Client: The target is a Mycobacterium acyl-CoA dehydrogenase, N-terminal domain protein.

Target sequence: MNLELSDEQLALRDTVRRFVAEKASIAGHVRPLLDDPTGVTSEVWQGLADLGTTGLLVPQHYGGAGMTMVEAGIVLEELGAALYPGPWLSSAVAATRALIRFGVDAAAFLPGIAEGTTIATVGL

Starting minibinder: SREQRLINIGANVAFRQLFRERPELVDDLEEVRAEYGRDGDVEWVDVTFELPSETVSYRVEIDLDS

A model of the two together, with the target as the first chain:
């Protein structure tokens, strides 16, 4: 069984890893954000969106990357290791999958989820 | 809020573990629930993944100093 990541998948991992190290480190981002009511979450969130991660699973015709849960796992590996405190899993994975599955309002929400301007939550 | 931010951390760590341990289940995932807990200086998040035929749960202890 071949478990190697493709070049595209490795590039995704390395890009997210670099972004997290520079902008979302535990010491520089996570700890200050937990105690700061104003937070810096919007800057890091928009950075994750600009990398394509908030729209990772969003179909391309709604402005997303149209990728799969494999790529979501790659992103989660980096965000989990960094103890990222934002709602990426809830919005980019859970809410996105529900909107795709049930279809109602997908055109209303998925483009904004992909762009990073809409944060949707389900179950969290 | 601090509690919501910790819930997000716990959910991400738990999903990372689900993906590592049971990658075959992630495409079937229907719902994620998380609950913050605290006892003195010990904090945790209990995360529950609902799937069509089973439920998988993790307790993620919060330790920002490691």
């Amino acid at each position: 069984m071949n478990l190697e990541l493709s070049d595209e998948q490795l590039a995704l991992r390395d890009t997210v890893r670099r972004f997290v190290a520079e902008k979302a480190s535990i010491a520089g981002h996570v700890r200050p954000l937990l105690d700061d009511p104003t937070g810096v979450t919007s800057e890091v969130w928009q950075g994750l969106a600009d990398l394509g991660t908030t729209g990772l699973l969003v179909p391309q015709h709604y402005g997303g990357a149209g990728m799969t849960m494999v790529e979501a796992g790659i992103v989660l590996e980096e965000l989990g290791a960094a103890l990222y405190p934002g709602p990426w899993l809830s919005s980019a994975v859970a809410a996105t999958r529900a909107l795709i599955r049930f279809g109602v309002d997908a055109a209303a929400f998925l483009p904004g989820i992909a762009e990073g301007t809409t944060i949707a939550t389900v179950g969290l | 809020s601090r509690e919501q931010r910790l819930i997000n951390i716990g959910a991400n760590v738990a999903f990372r573990q689900l993906f590592r341990e049971r990658p075959e289940l992630v495409d079937d995932l229907e719902e994620v629930r998380a609950e913050y807990g605290r006892d003195g200086d010990v904090e945790w998040v209990d995360v529950t993944f609902e799937l069509p035929s089973e439920t998988v749960s993790y307790r993620v202890e919060i330790d920002l100093d490691s």

Consultant: All the structures and binding outcomes here are computed from modelled interfaces, not measured.

Client: Is predicted binding impaired by N12Y/V26D?

Consultant: Yes, impaired, so the starting design remains the parent. In the binder, N12 on helix 1 lies against target L76 and hydrogen-bonds to the backbone of Y84, while V26 on helix 2 touches target M69. The candidate cannot be placed reliably, so its contacts are unknown. Tyrosine may crowd a snug polar site, and aspartate may suit methionine poorly, but the effects can't be separated.

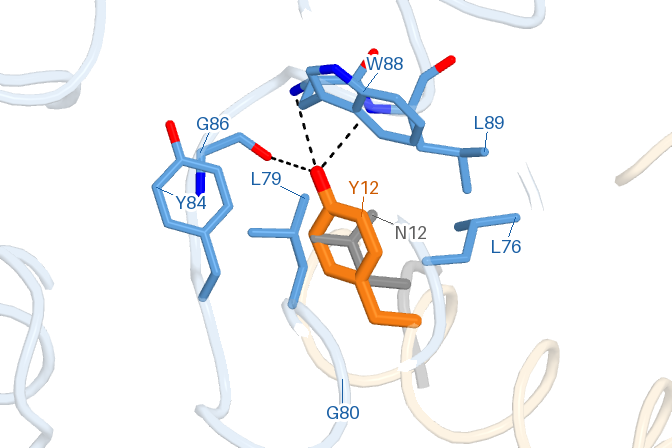
N12Y near target L76, Y84 and G86, with the old side chain gray, the new one orange and target residues blue. Here and below, any dashes link polar atoms that lie close in one sampled model; a bond that most other predictions lack is treated as absent in the text.

Client: State whether V13T is favourable or unfavourable for predicted binding.

Consultant: Neither; it looks neutral, and the parent stays. V13 on helix 1 rests against target G80, whereas threonine only grazes G80 and L83. Binder P23 also picks up target M1. Threonine is about the size of valine, which may explain why it is tolerated.

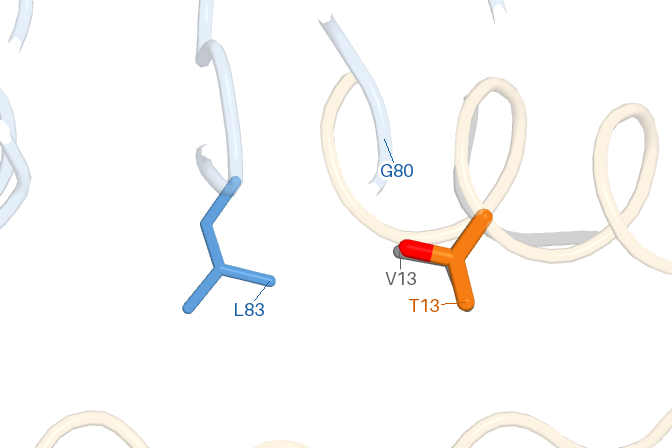
V13T with target G80 and L83.

Client: I need a binder at least as good as the parent. Is D65E predicted to clear that bar?

Consultant: Yes, it matches it, though it isn't adopted. D65, in the binder's terminal loop, forms a salt bridge with target R31. The longer glutamate keeps the charge but makes only faint contact, suggesting that this bridge contributes little.

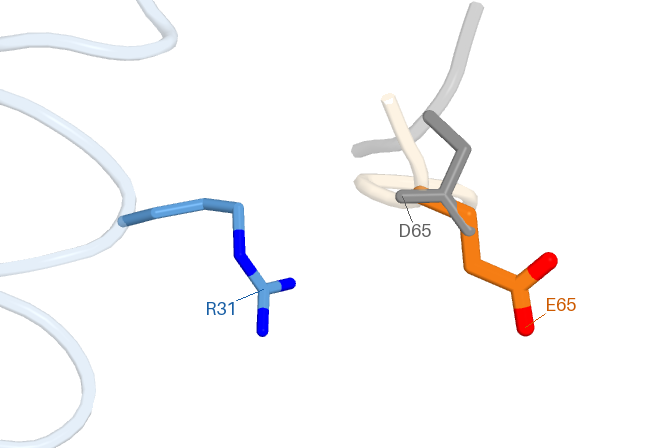
D65E with target R31.

Client: Does L29F/P52E impair binding in the models?

Consultant: Not at all; it's greatly enhanced, and this becomes the parent. Binder L29, in a loop, offers a backbone hydrogen bond to target R97. Phenylalanine keeps that and settles against target M69, V93 and A94. Binder E30 gains a salt bridge with target R101, while binder D27 leaves M69. Loop position 52 has no lasting target contact with either residue. A ring filling a hydrophobic patch is a plausible explanation, but neither mutation is tested alone.

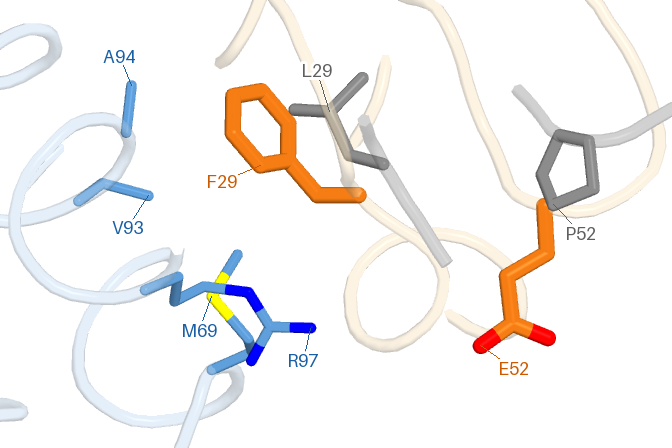
L29F/P52E, with target M69, V93, A94 and R97.

Client: Is R20Y/P23M expected to be favourable or unfavourable for binding?

Consultant: Strongly unfavourable, so both are dropped. R20 on helix 1 forms a salt bridge with target E77; tyrosine still touches and hydrogen-bonds to E77, but has no charge. On helix 2, methionine extends P23's contact with target M1 to L3. Binder D27 regains target M69 but loses its salt bridge with R97. Lost charge pairing may outweigh the added nonpolar contact, though removing proline could also alter the helix.

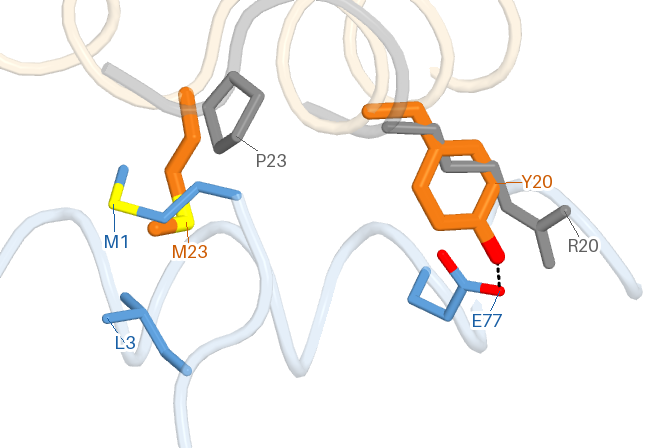
R20Y/P23M with target M1, L3 and E77.

Client: Does A34V at least equal the parent in predicted binding?

Consultant: No, it falls far short and is discarded. Binder A34, on strand 1, just brushes target G123 and L124. Valine meets L124 more firmly, and helix 1 gains some contacts, but binder F29 loses target V93 and the bridge from binder E30 to target R101 disappears. The extra bulk may push that part of the binder out of position.

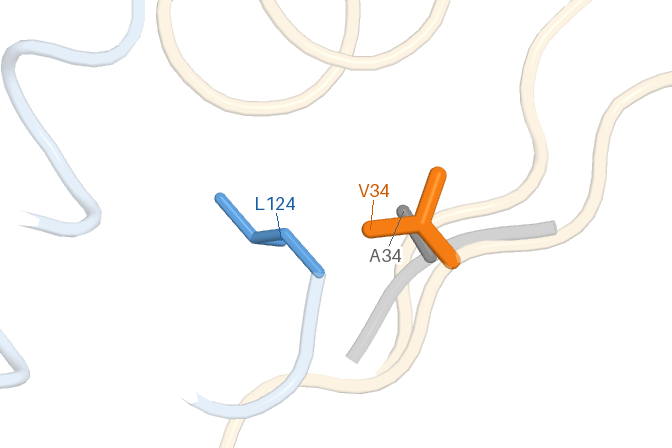
A34V with target L124.

Client: Is modelled binding impaired by R59H?

Consultant: Not at all; it's enhanced, and H59 joins the parent. Position 59 lies on strand 3, where neither arginine nor histidine keeps in contact with the target. Binder N8 gains a hydrogen bond to the backbone of target G86, but the contacts don't explain how this mutation would help.

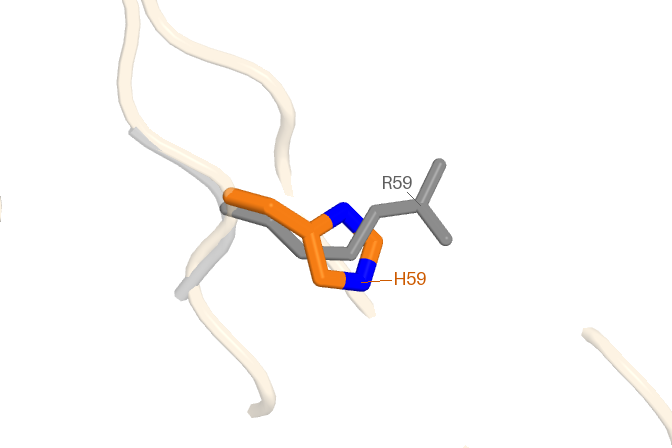
R59H, with no target residue close enough to be drawn.

Client: State whether the predictions make I9W favourable or unfavourable.

Consultant: Very unfavourable; the parent keeps I9. This helix 1 isoleucine nestles against target L83 and P85, while tryptophan holds only L83. Nearby, binder R5 trades target L33 for V40. The large, rigid ring probably fits badly and shifts its neighbours, despite being hydrophobic.

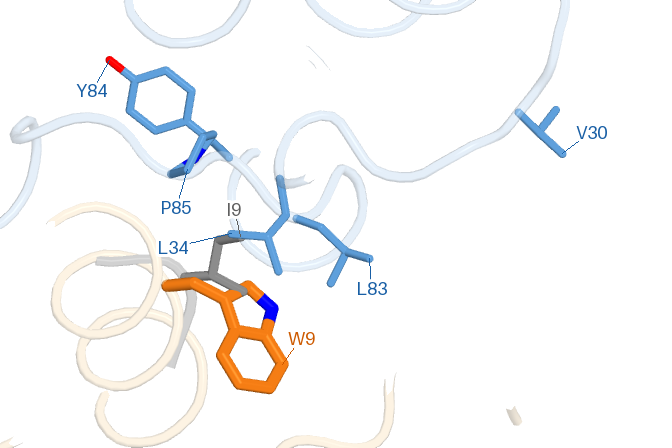
I9W among target V30, L34, L83, Y84 and P85.

Client: I need to match the parent or better. Is R5L predicted to clear that bar?

Consultant: Yes, it surpasses it and becomes the parent. R5 on helix 1 hydrogen-bonds to the backbone of target L33 and D36, and lies along L33, L34, G39 and P85. Leucine gives up those bonds and G39, keeps the other contacts and adds P37. Binder R2 and I9 gain contacts with target L34, although N8 loses its bond to target G86. A patch of leucines and prolines seems to suit a nonpolar side chain better than a charged one.

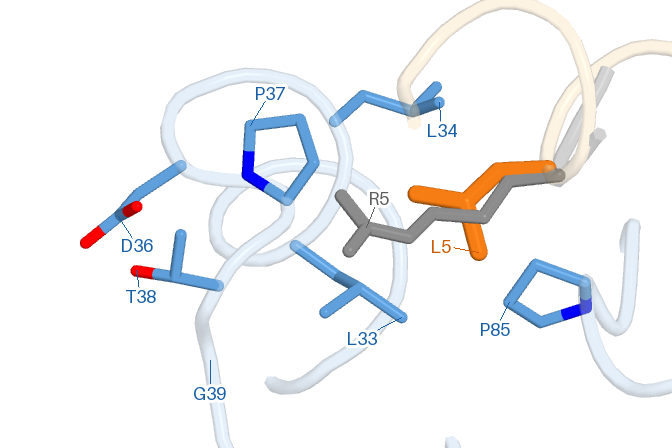
R5L with target L33, L34, D36, P37 and P85.

Client: Would you expect R2K to impair binding?

Consultant: No, predicted binding is preserved, and the parent is unchanged. R2, at the start of helix 1, leans on target L34 and hydrogen-bonds to its backbone. Lysine only skims L34 and P37, so that bond appears dispensable, at least with the positive charge retained.

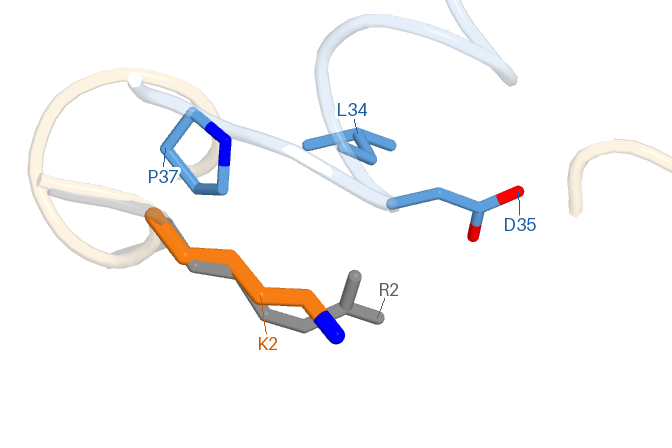
R2K near target L34, D35 and P37.

Client: Is L6K/A11D favourable or unfavourable for computed binding?

Consultant: Unfavourable, and neither is kept. Both are on helix 1. Lysine preserves L6's contact with target L34, while aspartate swaps A11's contact with target L124 for L89. Binder I7 and V32 also lose L124, and I9 loses L34. Each mutation puts a charge against leucine, which is probably costly, but either could be responsible.

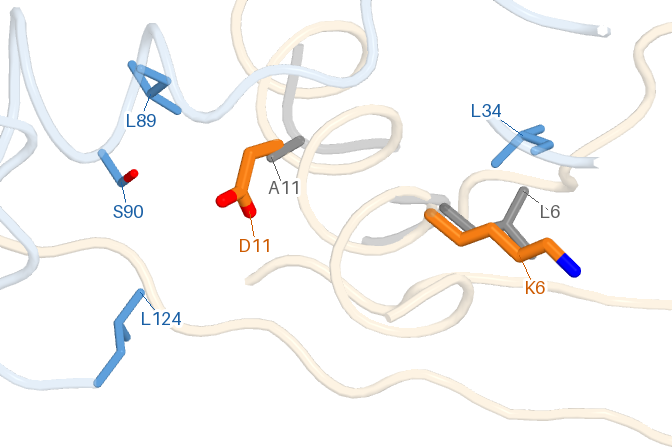
L6K/A11D with target L34, L89, S90 and L124.

Client: Is S1Y/R16W predicted to be at least as good as the parent?

Consultant: No, it falls short by a wide margin and is set aside. At the binder's tip, serine and tyrosine alike hardly reach target P37. R16 on helix 1 spans target E77, G80 and A81, with both a salt bridge and a hydrogen bond to E77's backbone. Tryptophan covers the same residues without either polar interaction, and binder R2 loses its bond to target L34. The loss at E77 is the likelier cause, though S1Y can't be excluded.

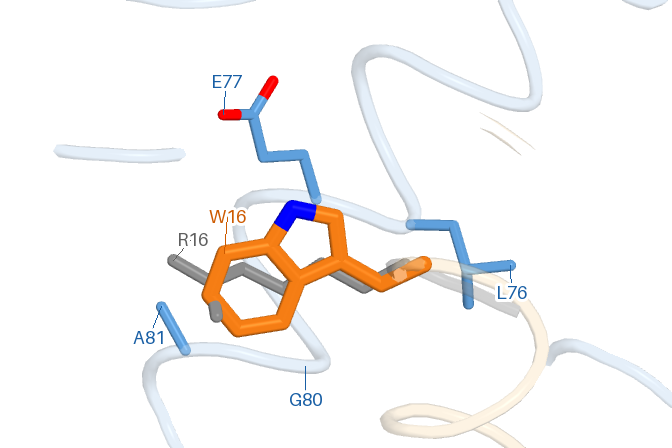
R16W with target L76, E77, G80 and A81.

Client: Is predicted binding impaired by L5I/D63H?

Consultant: Yes, impaired, so the parent stands. Binder L5 reaches target L33, L34, P37 and P85; isoleucine misses P85. Loop residue D63 has a marginal contact with target L83 that histidine doesn't sustain. Binder I9 also loses target L34, and F29 loses M69. Isoleucine branches closer to the backbone and may fit less well, but its effect isn't isolated.

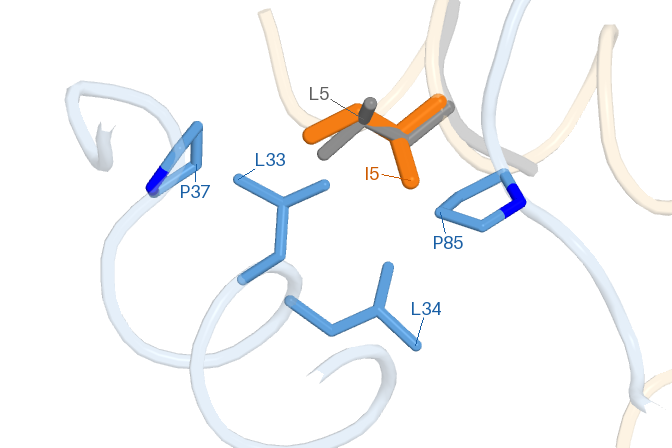
L5I with target L33, L34, P37 and P85.

Client: State whether A11F is favourable or unfavourable in the models.

Consultant: Unfavourable, and it isn't carried forward. Phenylalanine keeps the helix 1 alanine's contact with target L124 and adds L89. Binder N8 and N12 gain contacts around target G86 and P87, but binder I7 loses target L124, I9 loses L34 and F29 loses M69. The ring may make room for itself by displacing hydrophobic contacts elsewhere.

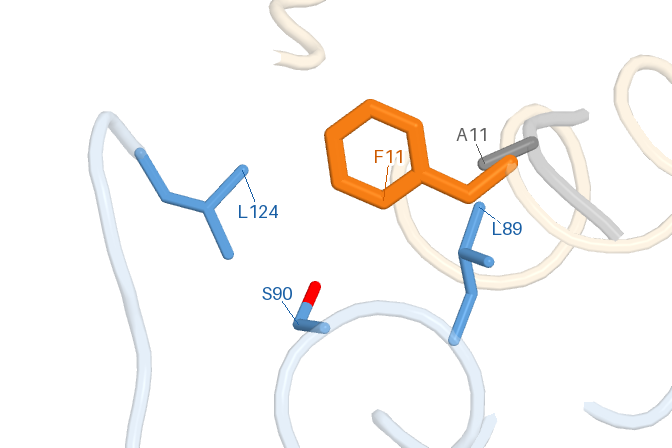
A11F with target L89, S90 and L124.

Client: Does F29Y reach the parent's level of predicted binding?

Consultant: No, it falls short, so F29 stays. Tyrosine retains the loop's backbone bond to target R97 and its contact with A94, but loses M69 and V93. Several helix 1 contacts go too. The only addition is a hydroxyl, suggesting that this patch prefers a wholly nonpolar ring.

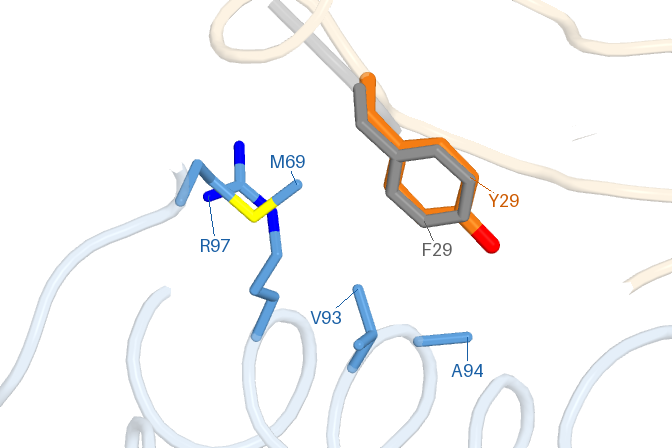
F29Y with target M69, V93, A94 and R97.

Client: Does A11T impair modelled binding?

Consultant: Yes, it's impaired, and the parent keeps alanine. Where A11 sits against target L124, threonine touches L89 and L124 only lightly, and binder F19 loses target M1. Binder N8 and N12 again gain contacts around target G86 and P87, with no net benefit. Aspartate, phenylalanine and threonine differ chemically but are all larger than alanine, so limited room is a reasonable inference.

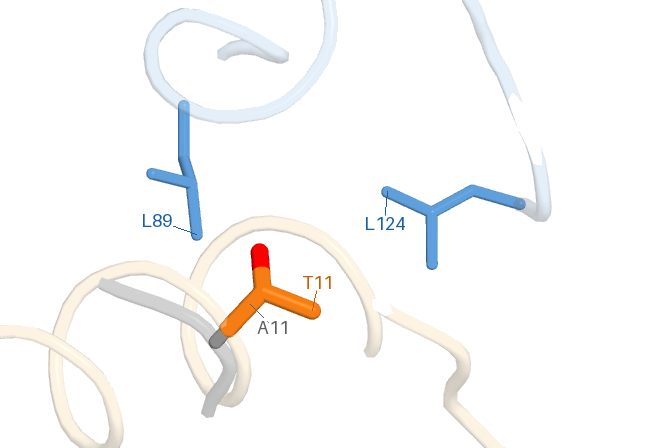
A11T with target L89 and L124.

Client: Is L6F/I7M favourable or unfavourable for predicted binding?

Consultant: Unfavourable; both are left out. On helix 1, phenylalanine keeps L6's contact with target L34, but methionine doesn't maintain I7's hold on target L124. Binder F29 also trades target M69 for L89. Both replacements are hydrophobic, so shape may be the problem, though I can't say which matters more.

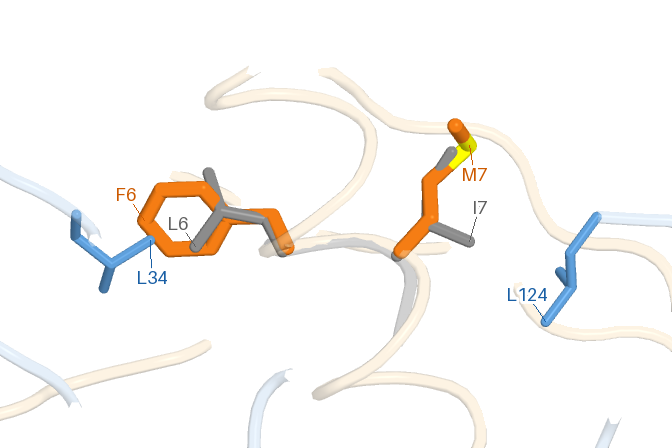
L6F/I7M with target L34 and L124.

Client: Which design comes out best overall?

Consultant: The one carrying R5L/L29F/P52E/R59H. It is predicted to bind far better than the starting design, with a confidently modelled interface.

Final sequence: SREQLLINIGANVAFRQLFRERPELVDDFEEVRAEYGRDGDVEWVDVTFELESETVSYHVEIDLDS

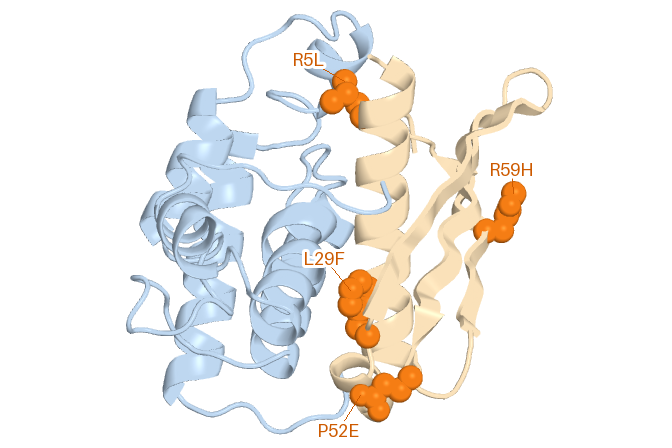
The whole final complex, with the target pale blue, the binder pale orange and side chains that differ from the start as orange spheres.

Client: What does this target want from a binder?

Consultant: The predictions favor a closely fitted hydrophobic face on helix 1. That means leucine at binder position 5 against target L33, L34, P37 and P85, with L6 and I9 beside target L34 and I7 against L124. Binder F15 and F19 extend that face, though neither is varied here.

The favored design also has polar anchors: binder N8 and N12 bond to the target backbone at P85 and Y84, and binder R16 and R20 pair with target E77. Support for keeping N12, R16 and R20 comes only from double mutations.

Beyond that helix, the models favor phenylalanine at binder position 29 against target M69, V93 and A94, flanked by D27 and E30 pairing with target R97 and R101. Binder positions 2, 13 and 65 tolerate the conservative swaps tried, while any benefit from E52 or H59 is not explained by direct contact.

The predictions argue against enlarging binder A11 or A34, putting tryptophan at 9, adding a hydroxyl to F29 and, less certainly, placing charges against the target's leucines or giving up the arginines at E77. A new local contact is a poor trade when it appears to unseat the rest of the interface.